# Reading a nanobody interface on a flavodoxin-like domain, mutation by mutation

The target is a flavodoxin-like domain-containing protein from Beggiatoa, and the binder is a nanobody of 124 residues. Everything said here about structure or binding comes from computation; none of it has been measured in a laboratory.

The target sequence: MKKKVLITYASRAGSTQGIAQAIGEVFVRHEADVEVRFILDIKDIQTYDIVIIGSPIRDMAWLPEAIRFINIQQQALKHKKVAYFIVGMTLRENTPENCETALHVLDPIKQILQPIDIGLFAGALLRDKRLKFIWWFIAKITGLPDGDFRNFHLVREWADQLAKRLLQEESVPNIAEVSTLQTEK

The starting nanobody: QVQLQESGGGLVQAGGSLRLSCATSTHTSSLAVLAWFRQAPGKEREFVAVLYGISGYTDYANSVKNRFTISRDNAKNTVYLQMNSLKPEDTAVYYCAANDDVVRGDRLEKYENWGQGTQVTVSS

Backbone model:
Amino acid sequence: MKKKVLITYASRAGSTQGIAQAIGEVFVRHEADVEVRFILDIKDIQTYDIVIIGSPIRDMAWLPEAIRFINIQQQALKHKKVAYFIVGMTLRENTPENCETALHVLDPIKQILQPIDIGLFAGALLRDKRLKFIWWFIAKITGLPDGDFRNFHLVREWADQLAKRLLQEESVPNIAEVSTLQTEK
Amino acid sequence: QVQLQESGGGLVQAGGSLRLSCATSTHTSSLAVLAWFRQAPGKEREFVAVLYGISGYTDYANSVKNRFTISRDNAKNTVYLQMNSLKPEDTAVYYCAANDDVVRGDRLEKYENWGQGTQVTVSS
């Protein structure tokens, strides 16, 4: 049977959407029944076997709609295979400090539902060109450069390993176990 | 919502080639999945080819593999199907399809946007 996989994401500037789509393409190549959906468009998750949930970091937290989704859906999610991914501009530098900070954003959510895996990915400042001077000024103050820092190779590698783990639902039966069951005939 | 219009169909001799075009009303770069399907008289619509927008990954039905090529030109907002070594069994109405989000692209029920179709006839 093909596993049904939902990849869902919260977003403000659109950079998380592209990462979610890339994860979805990897799961399609692993022959899963994939849907990539914006998180506010989801009404019911009962039919999915695997749910992958992503959000950017804003103000040291996931977006409120991602947190709300997990709260509302927590009873259904606990019977499914769940993974998270985090998108953040500080992750353009994969220092241990930046990764630890990003992971701690999820501490309250892990209390609700522990994931199988967490992906950490750099984001992008995908800007309205009419606001170009404002973004330049913000970059000078914060030290956060504008642009697209997403590494889709890392996203695809993470997704490929995750798909191998989550879509390989069968184990080869132990020969001793199989022989015992068959020899009683 | 997204409008798709096929062109380039027609009559061709077996062994010949034909290129189908599909014009889109929106940027092809914003479409996550682009595909071609076909329907022969009295048969169900069947998968032909798919292109995934982020990676550029393509896949094909076994019956057309190595003969057909899906591609796109984002500058022209156009999807193509290059059909080589055509056989009489390739005779069908060919449909362009697209989706804003990644779905399993060989499943016709997953697509929200369809063209009206273009006839391809391969004579023996």

Residues are numbered straight along each chain, not by an antibody numbering scheme.

The nanobody sits across helices and strands of the target, mostly through its second and third binding loops, CDR2 and CDR3. In CDR2, Y52 rests on target E25 and V28, I54 nestles against Q21, A22, E25 and F152, S55 hydrogen-bonds to E25, and Y57 lies on R29. In CDR3, D101 and V102 reach Q21 and V36, R104 hydrogen-bonds to the backbone of E31, and K110 forms salt bridges with D33 and E35.

Each candidate below changes the working design, meaning the best binder so far. Try to guess each result before reading the solution.

## V102→A

Problem: V102, in CDR3, packs against target Q21, G24, E25 and V36. Its backbone also hydrogen-bonds to Q21 and to the backbone of V36. How does V102→A alter the way the binder recognises the target?

Solution: Predicted recognition worsens greatly, so the working design keeps V102. The candidate has no reliable modelled pose, and its new contacts can't be read. Alanine is smaller, so a likely reason is lost nonpolar contact surface.

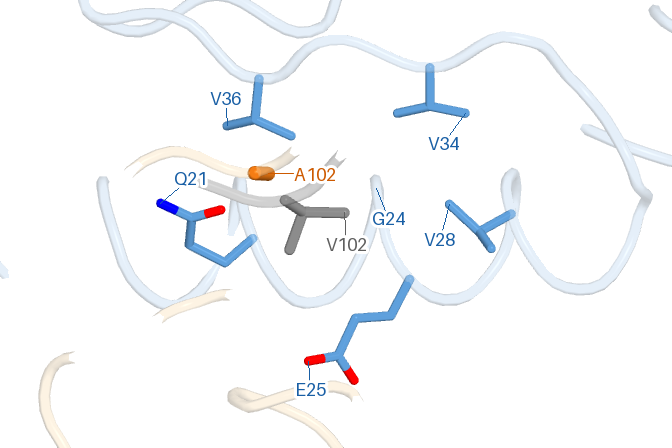
V102→A modelled onto the earlier pose, with the old side chain in gray, the new one in orange and target residues including Q21, E25 and V36 in blue. The close-ups each come from a single predicted structure, whose polar contacts are dashed; the discussion ignores those that don't recur across predictions.

## Y52→W

Problem: Y52, in CDR2, lays its aromatic ring against target E25 and V28. Tryptophan is also aromatic, but larger. Describe how the Y52→W variant binds compared with the working design.

Solution: It is predicted to bind far more weakly, and Y52 stays. No dependable pose emerges, so the contacts don't explain the result. The extra bulk may be hard to accommodate here.

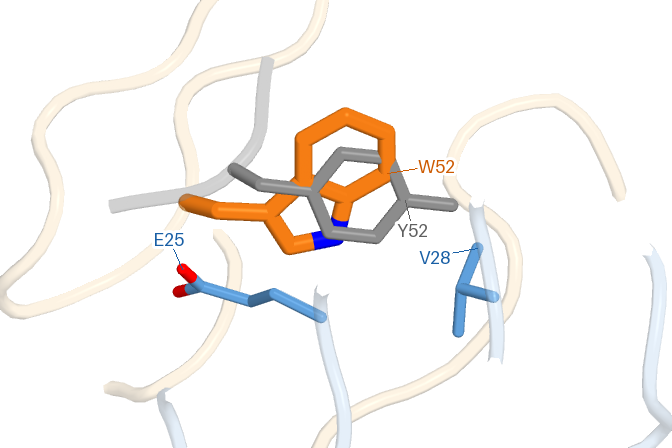
Y52→W beside target residues E25 and V28.

## Y57→R

Problem: Y57, in CDR2, packs on target R29. The mutation replaces a neutral aromatic side chain with a positively charged one. What happens to binding in the Y57→R variant?

Solution: It likely goes down, and the mutation is dropped. R57 still packs on R29, and the backbone of G53 even gains a hydrogen bond to E25. The probable cost is two positive charges held close together.

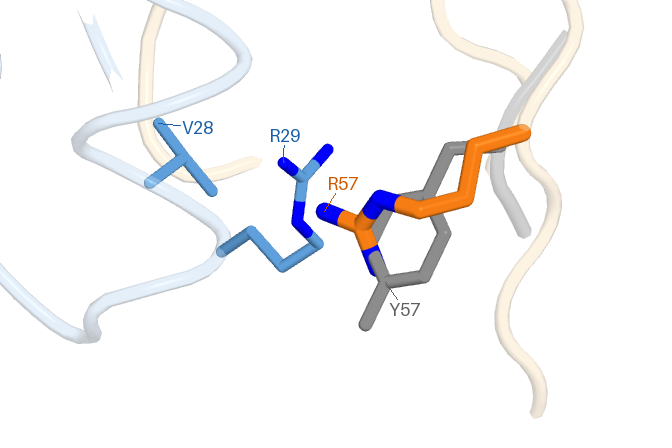
Y57→R beside target residues V28 and R29.

## S55→Y

Problem: S55, in CDR2, hydrogen-bonds to target E25 through both its backbone and its side chain. Tyrosine keeps a hydroxyl but adds a large ring. Tell me if S55→Y compromises binding.

Solution: Yes, the computed binding is badly compromised, and S55 remains. The model settles on no trustworthy pose. Tyrosine's bulk probably doesn't suit a spot where a small serine sits close to E25.

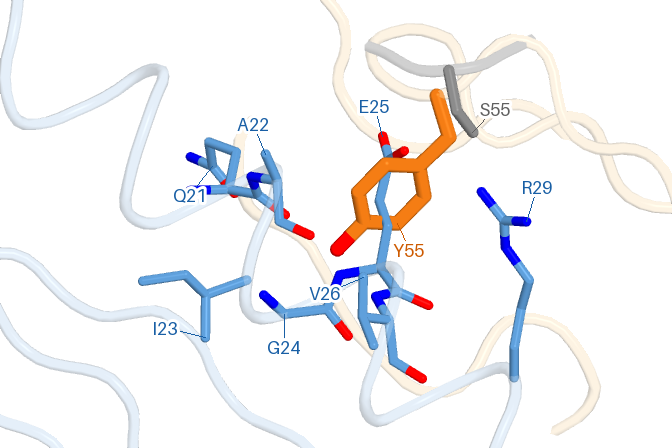
S55→Y modelled onto the earlier pose, near target residues Q21, A22, E25 and R29.

## V102→P

Problem: The working design still has V102, with its side chain against target Q21, G24, E25 and V36 and its backbone bonded to Q21 and V36. Suppose V102→P were present. Would this binder become a poorer binder of the target?

Solution: Yes, a poorer one by prediction, so V102 is retained. The pose is too uncertain to show which contacts survive. Proline has no backbone N–H to offer, which may disturb the hydrogen bonding at this position.

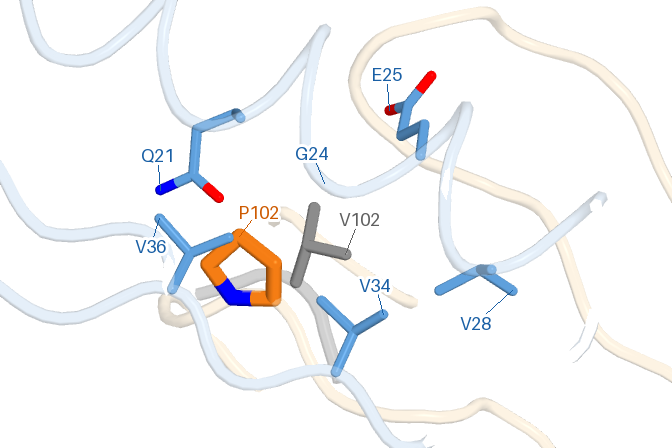
V102→P modelled onto the earlier pose, near target residues Q21, G24, E25 and V36.

## G53→N

Problem: G53, in CDR2, makes only glancing contact with target E25. Asparagine would add a polar side chain where there is none. Is there any binding benefit from G53→N?

Solution: None; it's a predicted liability, and glycine stays. There is no firm pose to interpret. One possibility is that asparagine's side chain is too large for this tight stretch of the loop.

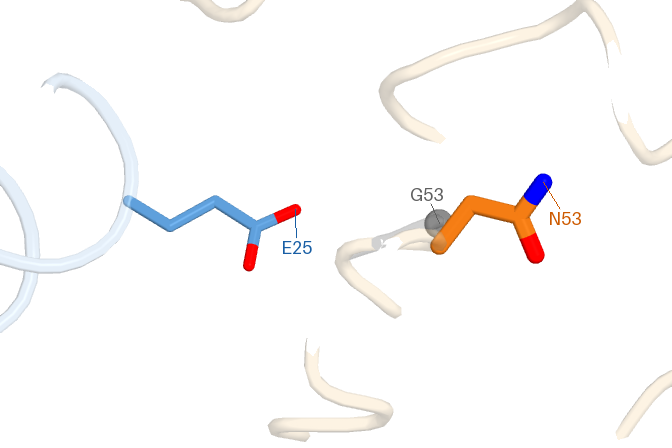
G53→N beside target residue E25.

## D101→F

Problem: D101, in CDR3, hydrogen-bonds to target Q21 and packs on V36. The mutation trades a small negative side chain for a large aromatic one. How does D101→F alter recognition of the target?

Solution: Predicted recognition improves, and F101 joins the working design. F101 packs on target R37. Elsewhere, the backbones of G53 and D100 gain hydrogen bonds to E25 and Q17, while V102 loses its packing on G24 and E25, and R104 its hydrogen bond to E31. The ring's broad surface against R37 may outweigh those losses.

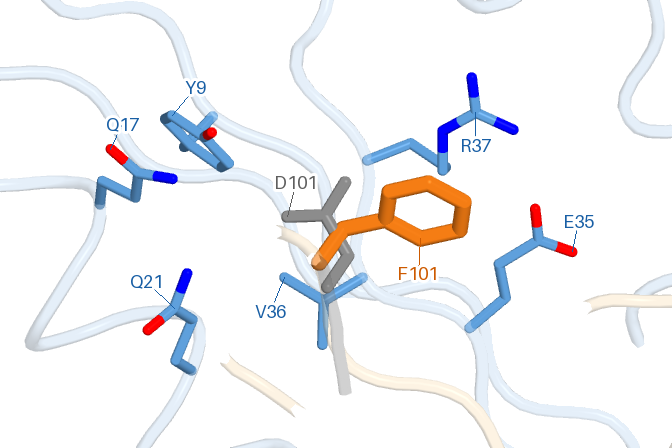
D101→F near target residues Y9, Q21, V36 and R37.

## G53→S

Problem: In the working design, the backbone of G53 now hydrogen-bonds to target E25. Serine adds just a small hydroxyl-bearing side chain. Describe how the G53→S variant binds compared with the working design.

Solution: It is predicted to bind about as well as the working design, which keeps G53 for now. S53 only grazes E25 in this model, without the backbone hydrogen bond. Serine is small enough that it probably causes little disruption.

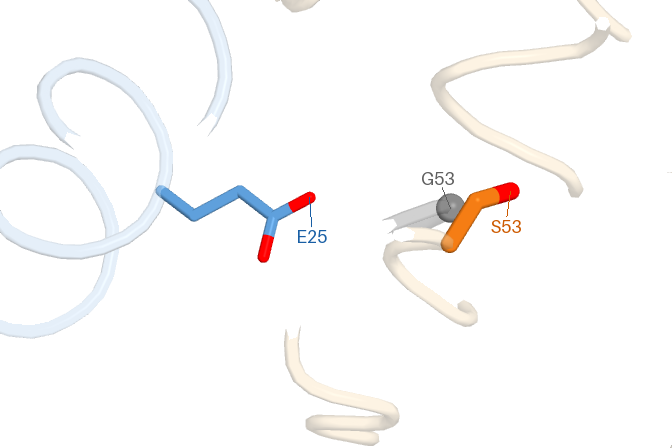
G53→S beside target residue E25.

## S55→R

Problem: S55 still hydrogen-bonds to target E25 through backbone and side chain. Arginine is long and positive, and E25 is negative. What happens to binding in the S55→R variant?

Solution: It likely drops sharply, and S55 is kept. No reliable pose shows whether R55 reaches E25. Opposite charge alone doesn't rescue the mutation, and arginine's size is the likelier problem.

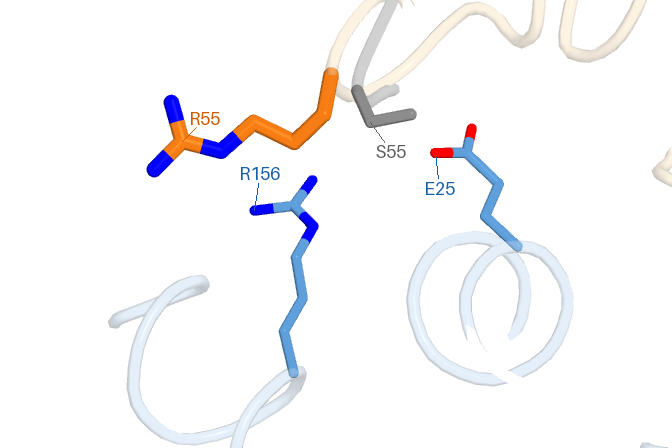
S55→R beside target residues E25 and R156.

## I54→S

Problem: I54, in CDR2, packs on target A22, E25 and F152, and its backbone hydrogen-bonds to E25. Serine gives up much of that greasy surface for a small polar group. Tell me if I54→S compromises binding.

Solution: It doesn't; the models expect stronger binding, and S54 enters the working design. Its backbone hydrogen-bonds to both E25 and R156, and its side chain also hydrogen-bonds to R156. The new polar contacts with a charged residue probably repay the lost packing.

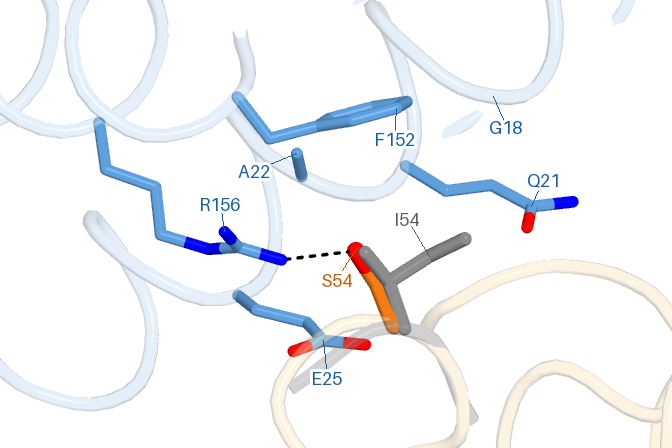
I54→S near target residues A22, E25, F152 and R156.

## A32→L, D100→E and K110→T

Problem: Three mutations arrive together. A32, in CDR1, packs on target Q21; D100, in CDR3, hydrogen-bonds to Q21 through its backbone; and K110, also in CDR3, forms a salt bridge with E35. Suppose all three were present. Would this become a poorer binder?

Solution: Yes, a much poorer one by prediction, and none is carried forward. The pose is unreliable, and the mutations can't be judged separately. Threonine does lack lysine's positive charge, so losing the salt bridge is a plausible contributor.

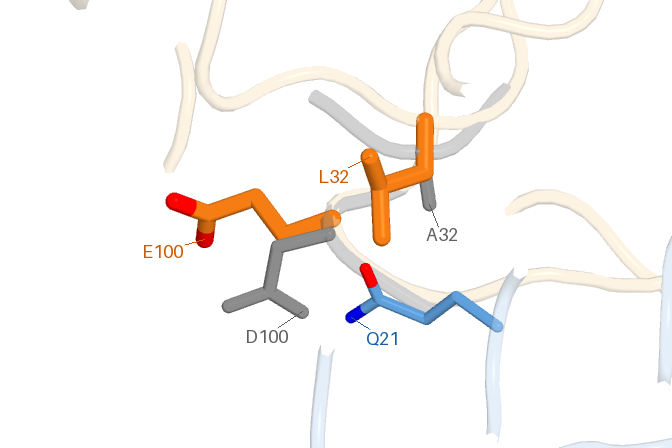
A32→L and D100→E near target residue Q21.

## L34→M, G53→S and F101→Q

Problem: L34, in CDR1, has no steady contact with the target. The backbone of G53 hydrogen-bonds to target E25, and F101 packs on R37. Is there any binding benefit from changing all three?

Solution: Yes, a large predicted benefit, and all three mutations are adopted. Q101 hydrogen-bonds to Y9 and Q21 and packs on Y9 and V36. S53 keeps the backbone bond to E25, while M34 still has no steady contact. V102 regains its backbone bond to Q21 and its packing on E25, though E112 loses a salt bridge with R37. Q101's polar contacts are a likely source of the gain, but the trio was not separated.

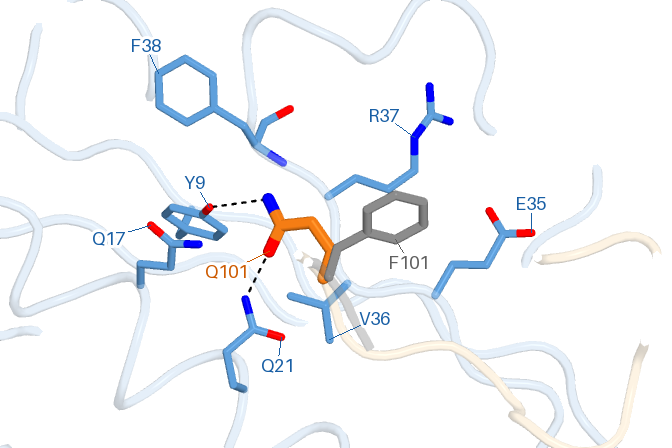
F101→Q near target residues Y9, Q21, V36 and R37.

## S53→F, S55→T and V102→G

Problem: The backbone of S53 hydrogen-bonds to target E25, as do the backbone and side chain of S55. V102 packs on Q21, G24, E25 and V36, with backbone bonds to Q21 and V36. How does this triple mutation alter recognition?

Solution: Predicted recognition worsens greatly, and the working design is unchanged. Without a dependable pose, no single mutation can be blamed. Glycine removes valine's entire side chain, so lost packing at 102 may be part of it.

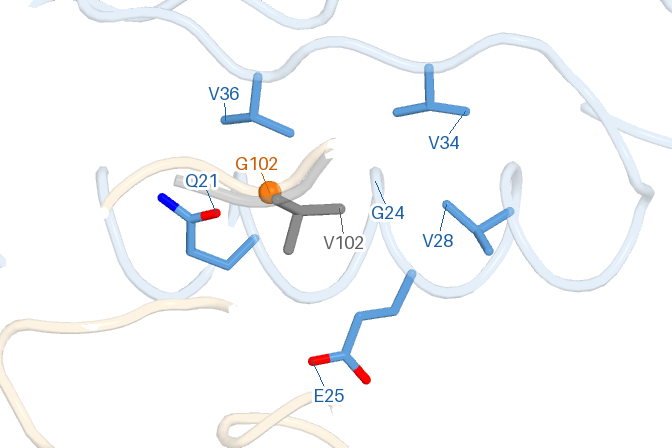
V102→G modelled onto the earlier pose, near target residues Q21, G24, E25 and V36.

## Q101→Y

Problem: Q101 hydrogen-bonds to target Y9 and Q21 and packs on Y9 and V36. Tyrosine brings back an aromatic ring, this time with a hydroxyl. Describe how the Q101→Y variant binds compared with the working design.

Solution: It is predicted to bind more weakly, so Q101 stays. Y101 packs on E35, V36 and R37 but loses the hydrogen bonds to Y9 and Q21. A32 also lets go of Q21, and S54 of its packing on E25. The added ring contact probably doesn't replace the lost polar ones.

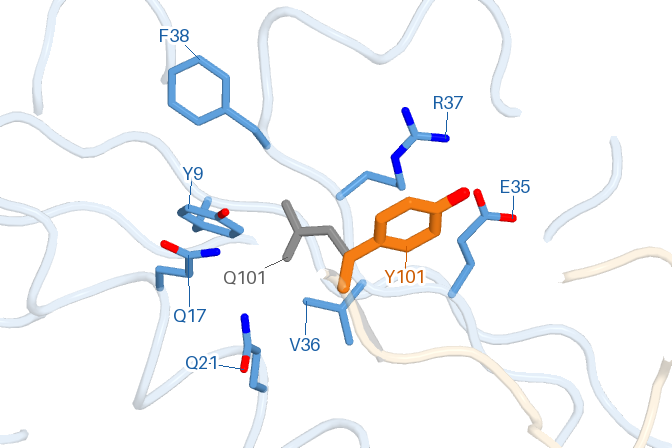
Q101→Y near target residues Y9, Q21, E35, V36 and R37.

## S54→M, Y57→F and V102→G

Problem: S54 hydrogen-bonds to target R156 through backbone and side chain, and to E25 through its backbone. Y57 packs on R29. V102 packs on Q21, G24, E25 and V36 and has backbone bonds to Q21 and V36. What happens to binding when all three change?

Solution: It likely falls a long way, and none of the mutations is kept. M54 packs on G18, Q21, E25 and F152 but loses its side-chain bond to R156. F57 still packs on R29. G102 keeps only the backbone pairing with V36, and Q101 loses its contacts with Y9 and Q21. The lost packing and polar contacts may both matter, but their shares are unknown.

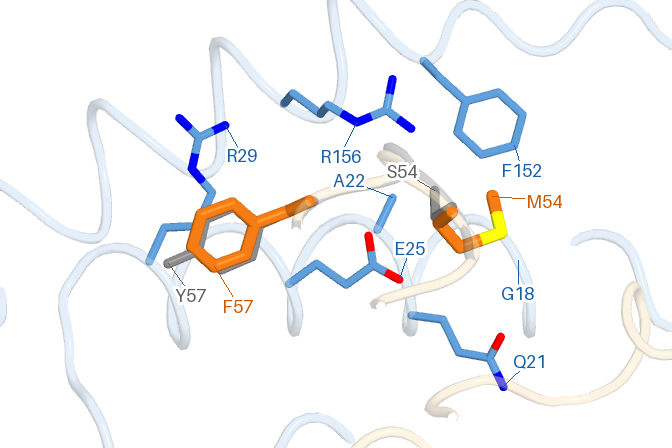
S54→M and Y57→F near target residues E25, R29, F152 and R156.

## The final design

The best design overall is the one carrying L34→M, G53→S, I54→S and, at position 101, Q in place of the original D. It is predicted to bind far better than the start.

The final nanobody: QVQLQESGGGLVQAGGSLRLSCATSTHTSSLAVMAWFRQAPGKEREFVAVLYSSSGYTDYANSVKNRFTISRDNAKNTVYLQMNSLKPEDTAVYYCAANDQVVRGDRLEKYENWGQGTQVTVSS

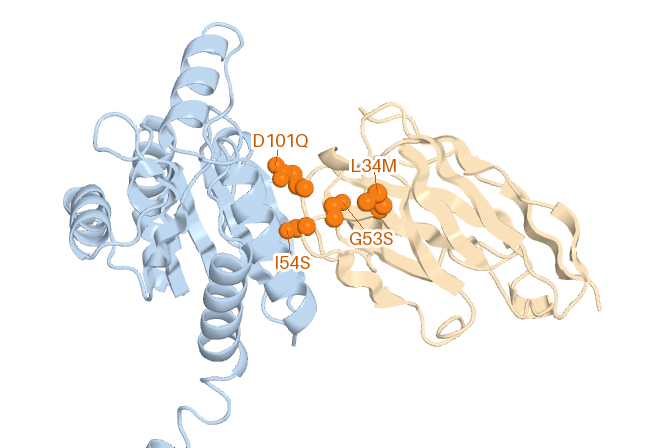
The final complex, with the target in pale blue, the binder in pale orange and the side chains that differ from the start shown as orange spheres.

## What this target wants from a binder

The predictions favor a CDR3 that combines a nonpolar anchor with well-placed polar groups. Position 102 wants valine: alanine and proline each lose on their own, and glycine appears only in losing combinations. Position 101 favors glutamine, which can reach Y9 and Q21. Phenylalanine there beats aspartate, but tyrosine falls short of glutamine. Glutamine's own advantage is less certain, because it arrived with two other mutations.

In CDR2, small residues are favored beside E25. Serine suits position 55, where tyrosine and arginine both fare far worse. Position 53 accepts glycine or serine about equally, but not asparagine. Serine at 54 outperforms isoleucine, apparently by bonding to R156. Tyrosine is the safer choice at 52, where tryptophan loses, and at 57, where arginine would face R29. Phenylalanine at 57 remains unresolved.

Positive charge belongs near the target's acidic D33 and E35, where K110 and R107 form salt bridges in the final model. That is a reason to keep both, though K110 was changed only alongside other residues and R107 was never tested. The main things to avoid are bulk at 53 and 55, a trimmed side chain at 102, and added positive charge beside R29.